The target is a STAS/SEC14 domain-containing protein from Maribacter sp.

Target sequence: MSIAIKHKVFKDFLRVEFKGKRTPGEELEEGIAAWKQVADMARNTNLNRIMVVSRVKGRLPAESAFNITQSLDIIGWQVDFIIAGVVPDKIAFTNLSIFETIMQNLGYEGKIFEQEGDAKKWLLSI

Starting nanobody, numbered sequentially along the chain: QVQLQESGGGLVQAGGSLRLSCAASGNEFEIKNVGWYRQAPGKEREFVAAILRLGDTIYADSVKGRFTISRDNAKNTVYLQMNSLKPEDTAVYYCASNFFKYWGQGTQVTVSS

Modelled complex:
Amino acid sequence: MSIAIKHKVFKDFLRVEFKGKRTPGEELEEGIAAWKQVADMARNTNLNRIMVVSRVKGRLPAESAFNITQSLDIIGWQVDFIIAGVVPDKIAFTNLSIFETIMQNLGYEGKIFEQEGDAKKWLLSI
Amino acid sequence: QVQLQESGGGLVQAGGSLRLSCAASGNEFEIKNVGWYRQAPGKEREFVAAILRLGDTIYADSVKGRFTISRDNAKNTVYLQMNSLKPEDTAVYYCASNFFKYWGQGTQVTVSS
């Protein structure tokens, strides 16, 4: 897997960090696998507040973002999950903002941020 | 119980237009996010366009500027307007909704040179 996943369990939320580089042409399959691991971790720790810090290189095509969210049942994403995405790189932030739009259209609670501190404040206030 | 039905395919000359429809049957089923996909002979199924429940749209690069996706919530129907058609657009077109749980049977689009 070209995307490495680290996590840390806090009292009130799960922090996950993605690192590495997307494989061109495999962005969908890699995305589904990565997000399934996050959903599994959230269930296994009984936490529904999730921070995901993404340091992954490479663009995510918009169709891959749509297709990943069409796979939320396979991913096991629960309706009570609340996700704060942290994307420090500005270009990546713009690329990944489509996830916020799609998830909100599906009725899920999620937002992306450039700064981890802002994400944490939001995630714990909601 | 719930079925998606594509319609509007056919044979058209290059440069022509077609309008595909994706309608859901079932009195209380509401189409949410809908994607159009296509599969040419000997190729994998590929994404074409999607429309989200609140109206936002996503297009594959190969169809941007030529295809327009829209929805009519009163009719529980999604449309794909295909303009400036090319022979490489020849495929069976499928719509899918609700996390790929519901797919139509497909409608053939053939673009002759």

All structures and binding outcomes here were computed, not measured.

## Mutant 1: D56G+F99G

D56G+F99G was flagged in the predictions as probably binding far more loosely than the baseline, the starting nanobody. In the binder, CDR2's D56 had rested against target T101, and CDR3's F99 against target Q70, L72 and L106. Glycine removed both side chains and probably made both loops more flexible. No reliable complex emerged, and neither edit could be blamed alone.

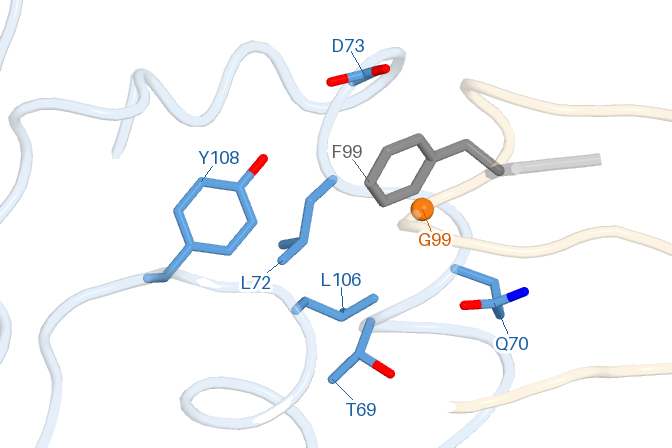
F99G near target Q70, L72 and L106, with the old side chain gray, the new residue orange and target residues blue. Here and below, any dashes link polar atoms that lie close in one sampled model; only those that persist from model to model count as bonds in the text.

## Mutant 2: F100L

The F100L mutant was predicted to bind worse than the baseline. The CDR3 phenylalanine had lain against target N67 and Q70, whereas leucine kept only Q70. The smaller side chain may have given up useful surface in this pose.

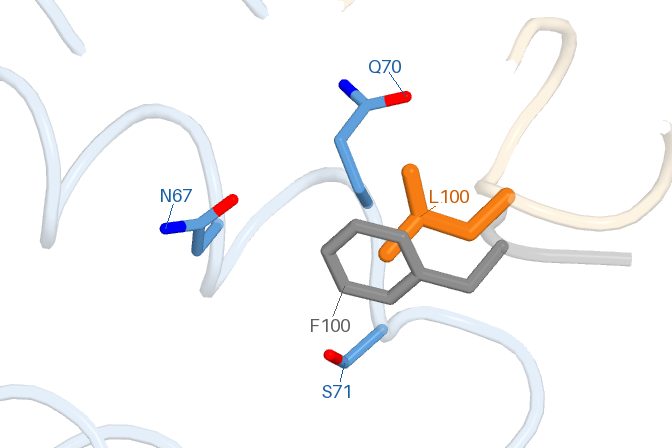
F100L beside target N67, Q70 and S71.

## Mutant 3: G35P

G35P was computed to bind more tightly than the baseline. This CDR1 glycine had only grazed target F66, but proline packed against the ring. The backbones of binder S97 and F99 also gained hydrogen bonds to target Q70, while binder F100 lost target N67. Proline plausibly filled a small nonpolar gap and stiffened the backbone. G35P joined the baseline.

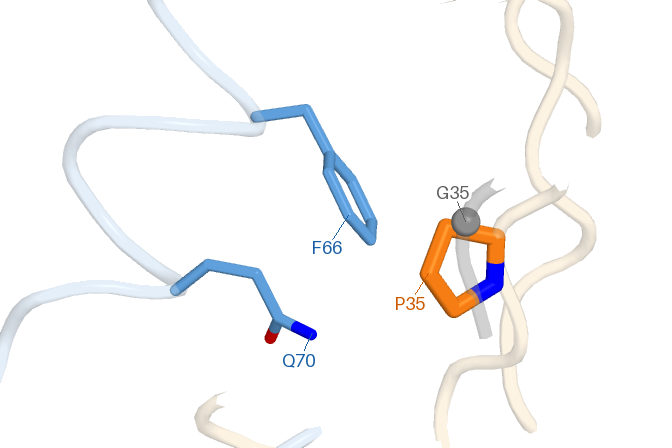
G35P with target F66 and Q70.

## Mutant 4: L52Y+F100N

With L52Y+F100N, the binder was expected to bind far worse. In CDR2, L52 had contacted target F66, T101, I102 and N105. Tyrosine kept F66 and I102 and hydrogen-bonded to target T69. N100 gave up phenylalanine's contact with target Q70 and merely brushed N67.

The pose shifted: binder Y37 swapped its hydrogen bond from target N67 to E63, and binder S97 lost its bond to Q70. With gains and losses mixed, the contacts did not single out a cause.

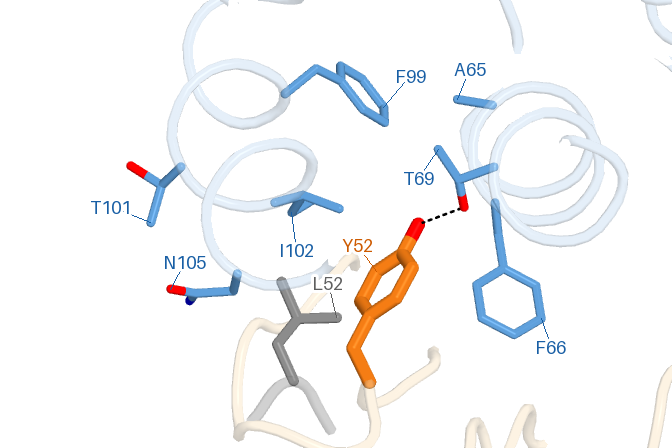
L52Y among target F66, T69, I102 and their neighbors.

## Mutant 5: R53H+F99L

R53H+F99L produced much looser predicted binding. CDR2's R53 had hydrogen-bonded to target N105, and binder F99 had covered target Q70, L72, L106 and Y108. The model could not place the mutant with confidence. Either shorter side chain may have fallen short of its partners.

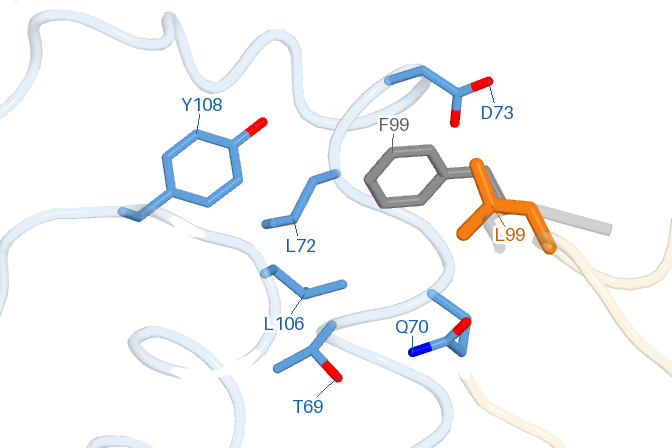
F99L facing target Q70, L72, L106 and Y108.

## Mutant 6: V34I

V34I was flagged as probably indistinguishable from the baseline in predicted binding. Neither side chain at this CDR1 position touched the target consistently, which likely explained the tolerance. Binder D61 came near the like-charged target E63, with no evident net cost. The edit was not kept.

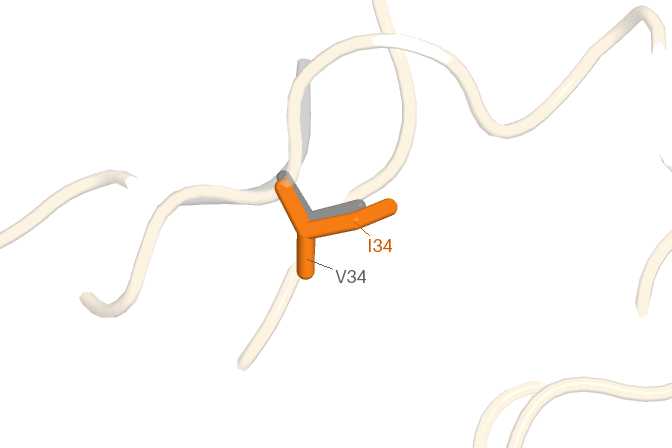
V34I, with no target residue close enough to draw.

## Mutant 7: N33K+D56N

The N33K+D56N mutant was predicted to bind far worse. CDR1's N33 had sat against target F66 and L106, and binder D56 against target T101. No dependable pose was found. A long, charged lysine may have suited that hydrophobic spot poorly, though the loss of aspartate's charge was not tested separately.

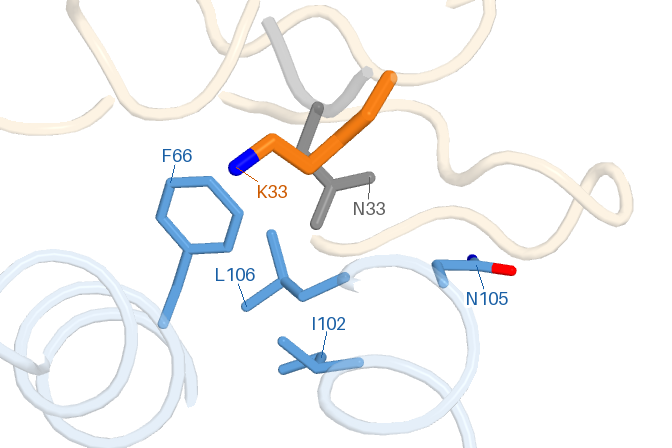
N33K near target F66, I102, N105 and L106.

## Mutant 8: F99G+F100N

F99G+F100N was computed to bind far more loosely. It stripped both rings from CDR3, where F99 had covered the patch around target L72 and L106, and F100 had met target Q70. The complex became too uncertain to read, perhaps because nothing replaced those contacts.

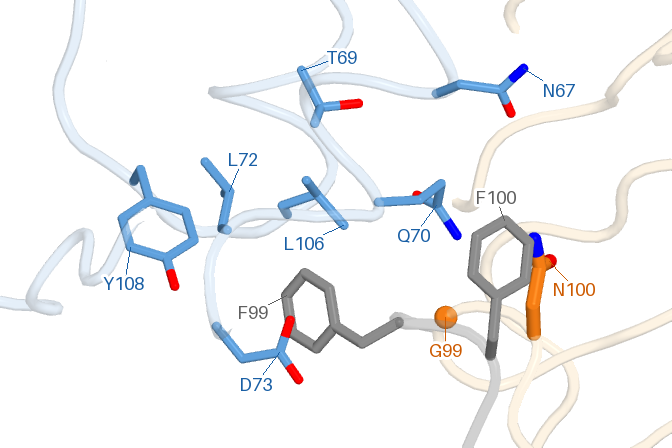
F99G+F100N alongside target N67, Q70, L72 and L106.

## Mutant 9: P35V+F99T

With P35V+F99T, binding was expected to be far weaker. Valine replaced the rigid proline against target F66, and threonine offered little of phenylalanine's reach toward target L72, L106 and Y108. No convincing pose remained to show which loss mattered more.

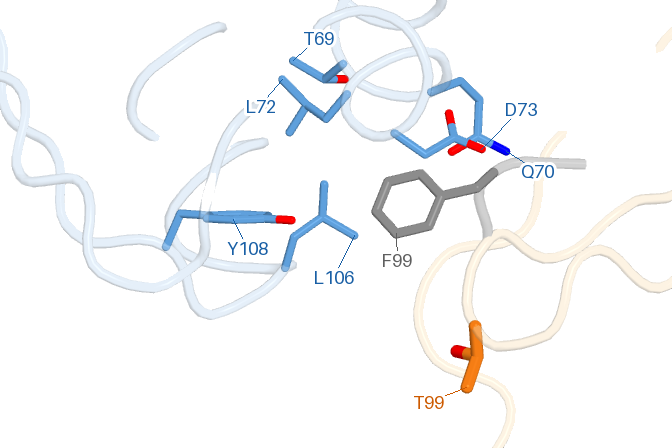
F99T laid onto the baseline's pose, near target Q70, L72 and L106.

## Mutant 10: L52Y+F99K

L52Y+F99K produced tighter predicted binding. Y52 packed against target F66, T69, I102 and L106 and hydrogen-bonded to T69. K99 left phenylalanine's hydrophobic patch, stayed against target Q70 and formed a salt bridge with target D73. The pose shifted much as in mutant 4, and binder N33 gained a hydrogen bond to Q70.

Since L52Y had also appeared in that lower-ranked mutant, its value seemed to depend on CDR3. Lysine, unlike the earlier replacements at 99, could offer a charge pair in exchange for lost packing. Both edits joined the baseline.

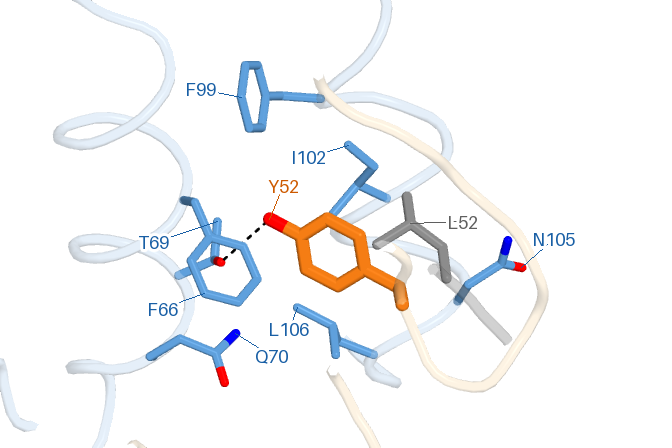
L52Y with target F66, T69, I102 and L106.

## Mutant 11: N33S+A50L

N33S+A50L was flagged in the predictions as probably binding far more loosely than the new baseline. Binder N33 had touched target F66 and bonded to Q70, while CDR2's A50 also lay against F66. The model found no trustworthy arrangement. Serine may have been too short for the bond, or leucine too bulky beside the ring.

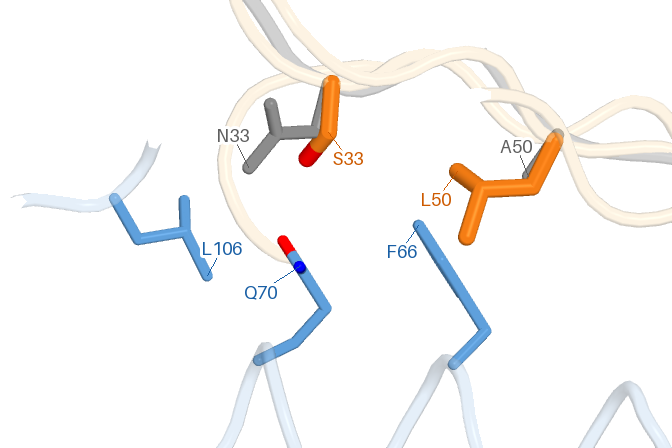
N33S+A50L laid onto the baseline's pose, with target F66, Q70 and L106.

## Mutant 12: P35R+D56W

The P35R+D56W mutant was predicted to bind far worse. Binder P35 had abutted target F66, and binder D56 now touched target I102 and hydrogen-bonded to N105. Both replacements were much larger, and arginine brought charge to a nonpolar contact. Crowding was plausible, but there was no reliable pose to confirm it.

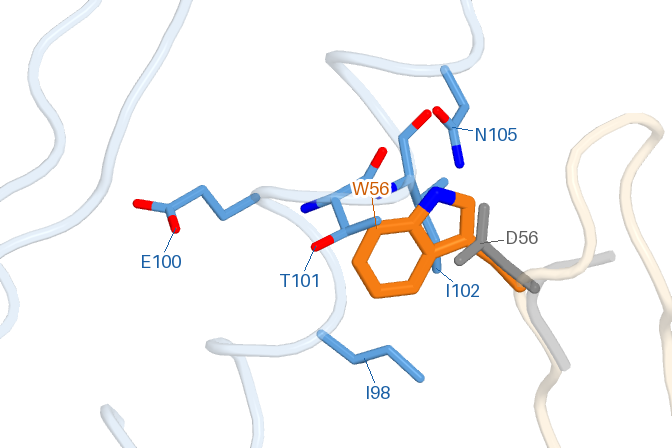
D56W laid onto the baseline's pose, near target T101, I102 and N105.

## Mutant 13: Y52F

Y52F was computed to bind far more loosely. Removing just the hydroxyl erased the hydrogen bond to target T69, along with packing against T69 and L106, although the ring still met F66 and I102. This single edit suggested that, in this baseline, the hydroxyl anchored the ring among its hydrophobic neighbors.

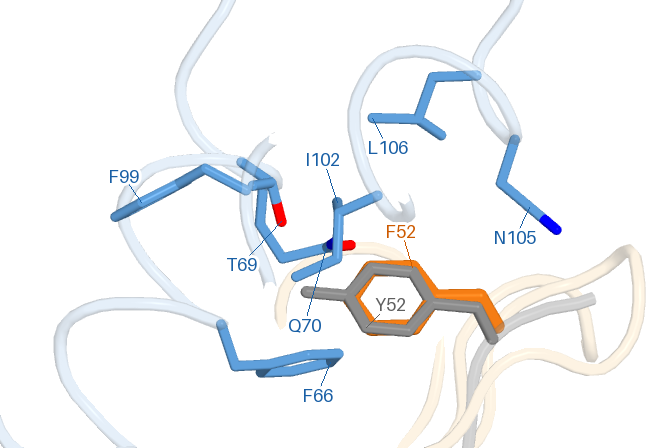
Y52F with target F66, T69, I102 and L106.

## Mutant 14: L54S

With L54S, the binder was expected to bind about equally well. Leucine and serine at this CDR2 position both touched only target N105, so hydrophobic bulk apparently added little against that polar residue. The baseline kept leucine.

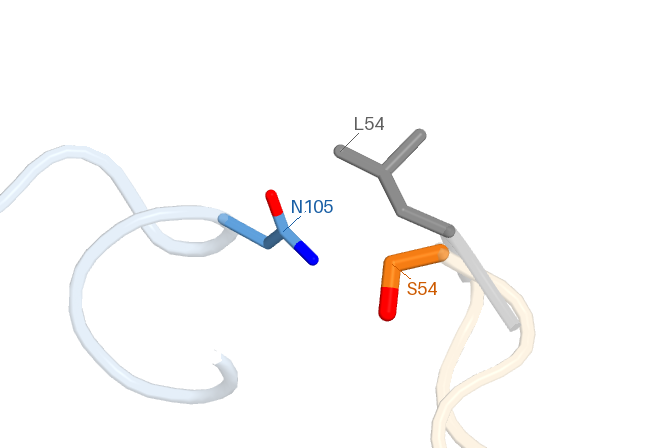
L54S beside target N105.

## Mutant 15: D56G+I58P

D56G+I58P produced much looser predicted binding. Glycine removed the side chain that had bonded to target N105. Proline replaced CDR2's I58, which had nestled against target A62, F66, F99 and I102. The binder could not be confidently positioned, possibly because proline distorted the strand or glycine loosened the loop.

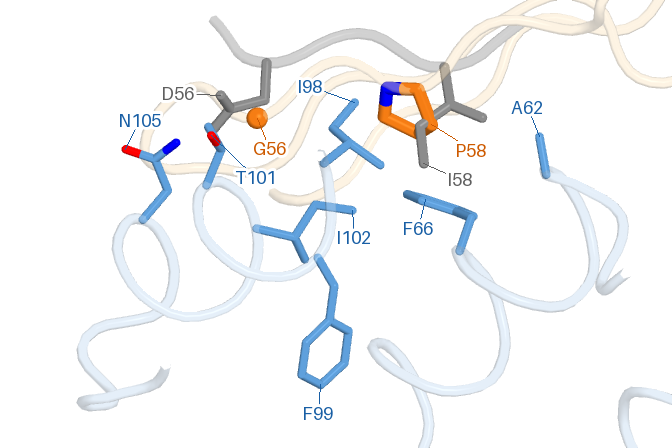
D56G+I58P near target A62, F66, F99, I102 and N105.

## Mutant 16: I58M

I58M was flagged as probably on par with the baseline in predicted binding. Methionine kept target F66 and F99, lost A62 and I102, and picked up A65. A flexible nonpolar chain seemed to make an even trade here, and the edit was not kept.

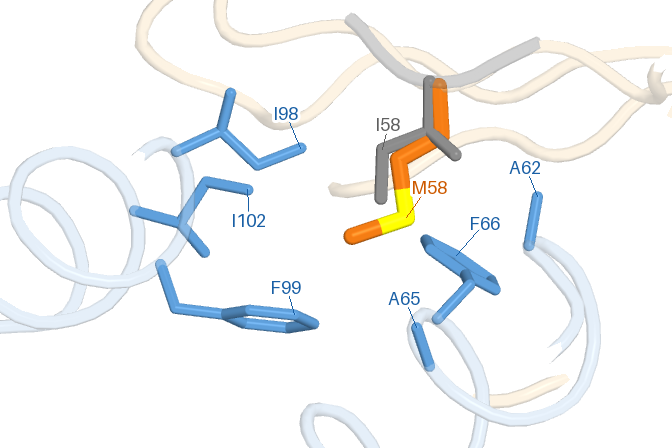
I58M among target A62, A65, F66, F99 and I102.

## Mutant 17: D56H+I58F

The D56H+I58F mutant was predicted to bind far worse. H56 kept a hydrogen bond to target N105 and spread onto I98 and T101. F58 touched target A65, F66 and I102 but lost A62 and F99, while framework F47 lost target F66. The contacts did not clearly explain so large a drop, though two added rings may have fitted awkwardly.

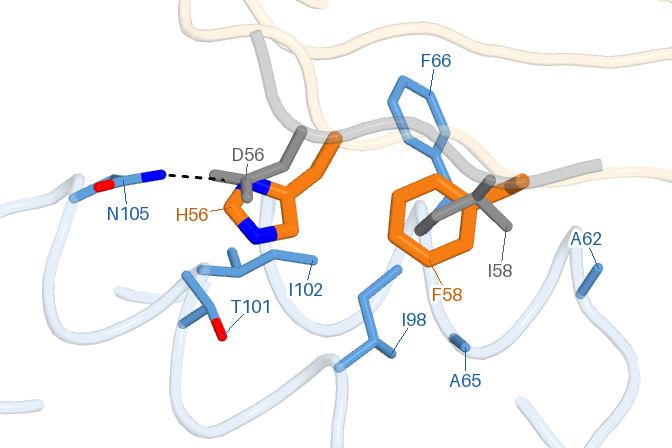
D56H+I58F with target A65, F66, I98, T101, I102 and N105.

## Mutant 18: I58L+F100N

I58L+F100N was computed to bind more tightly. L58 kept target F66, F99 and I102 but released A62. Binder F100 had packed against target F66 and N67, whereas N100 only skimmed N67, and binder F47 also lost F66.

These losses did not explain the gain, and neither edit was tested alone. Still, F100N had appeared in two mutants predicted to be much weaker, so the need for a ring at 100 seemed to depend on the surrounding design. Both edits were kept.

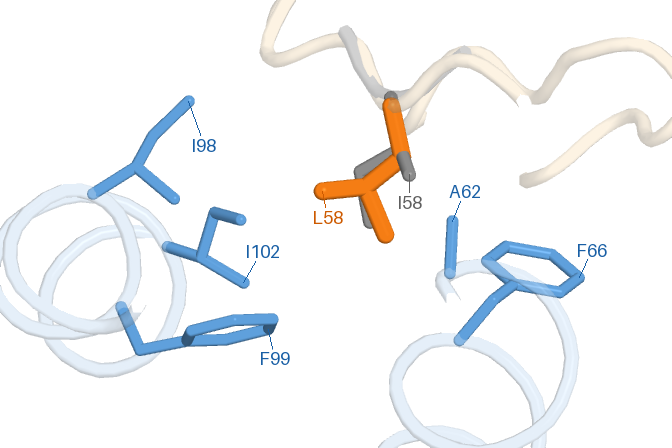
I58L among target A62, F66, F99 and I102.

## What the predictions favor

The best design was mutant 18, carrying G35P+L52Y+I58L+F99K+F100N. It had a confidently modelled interface and was predicted to bind far better than the starting nanobody.

Final sequence: QVQLQESGGGLVQAGGSLRLSCAASGNEFEIKNVPWYRQAPGKEREFVAAIYRLGDTLYADSVKGRFTISRDNAKNTVYLQMNSLKPEDTAVYYCASNKNKYWGQGTQVTVSS

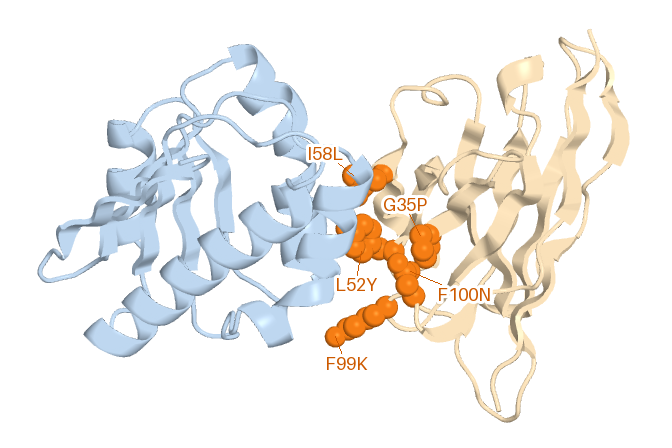
The final complex, with the target pale blue, the binder pale orange and side chains that differ from the start as orange spheres.

The predictions favored a close-fitting surface around target F66, built from binder N33, P35, A50, Y52 and L58. Proline at 35 and the tyrosine hydroxyl at 52, bonded to target T69, had the clearest single-edit support. Position 58 suited a medium-sized aliphatic chain or methionine against target F66 and F99.

Polar partners ringed this core: binder K99 with target D73, D56 with target N105, Y37 with target E63 and N67, and D61 with target R59. Framework F47 covered target A62 and E63. Y37, F47 and D61 were never edited, so their importance was untested. Positions 34 and 54 tolerated the edits tried, and 100 did without its ring in the final design.

The predictions argued against removing the hydroxyl from Y52. They also disfavored bulky residues at 35 or 50, rings at 58, replacing N33 or D56, and shortening 99 without supplying a new interaction, although each of those warnings came from paired edits.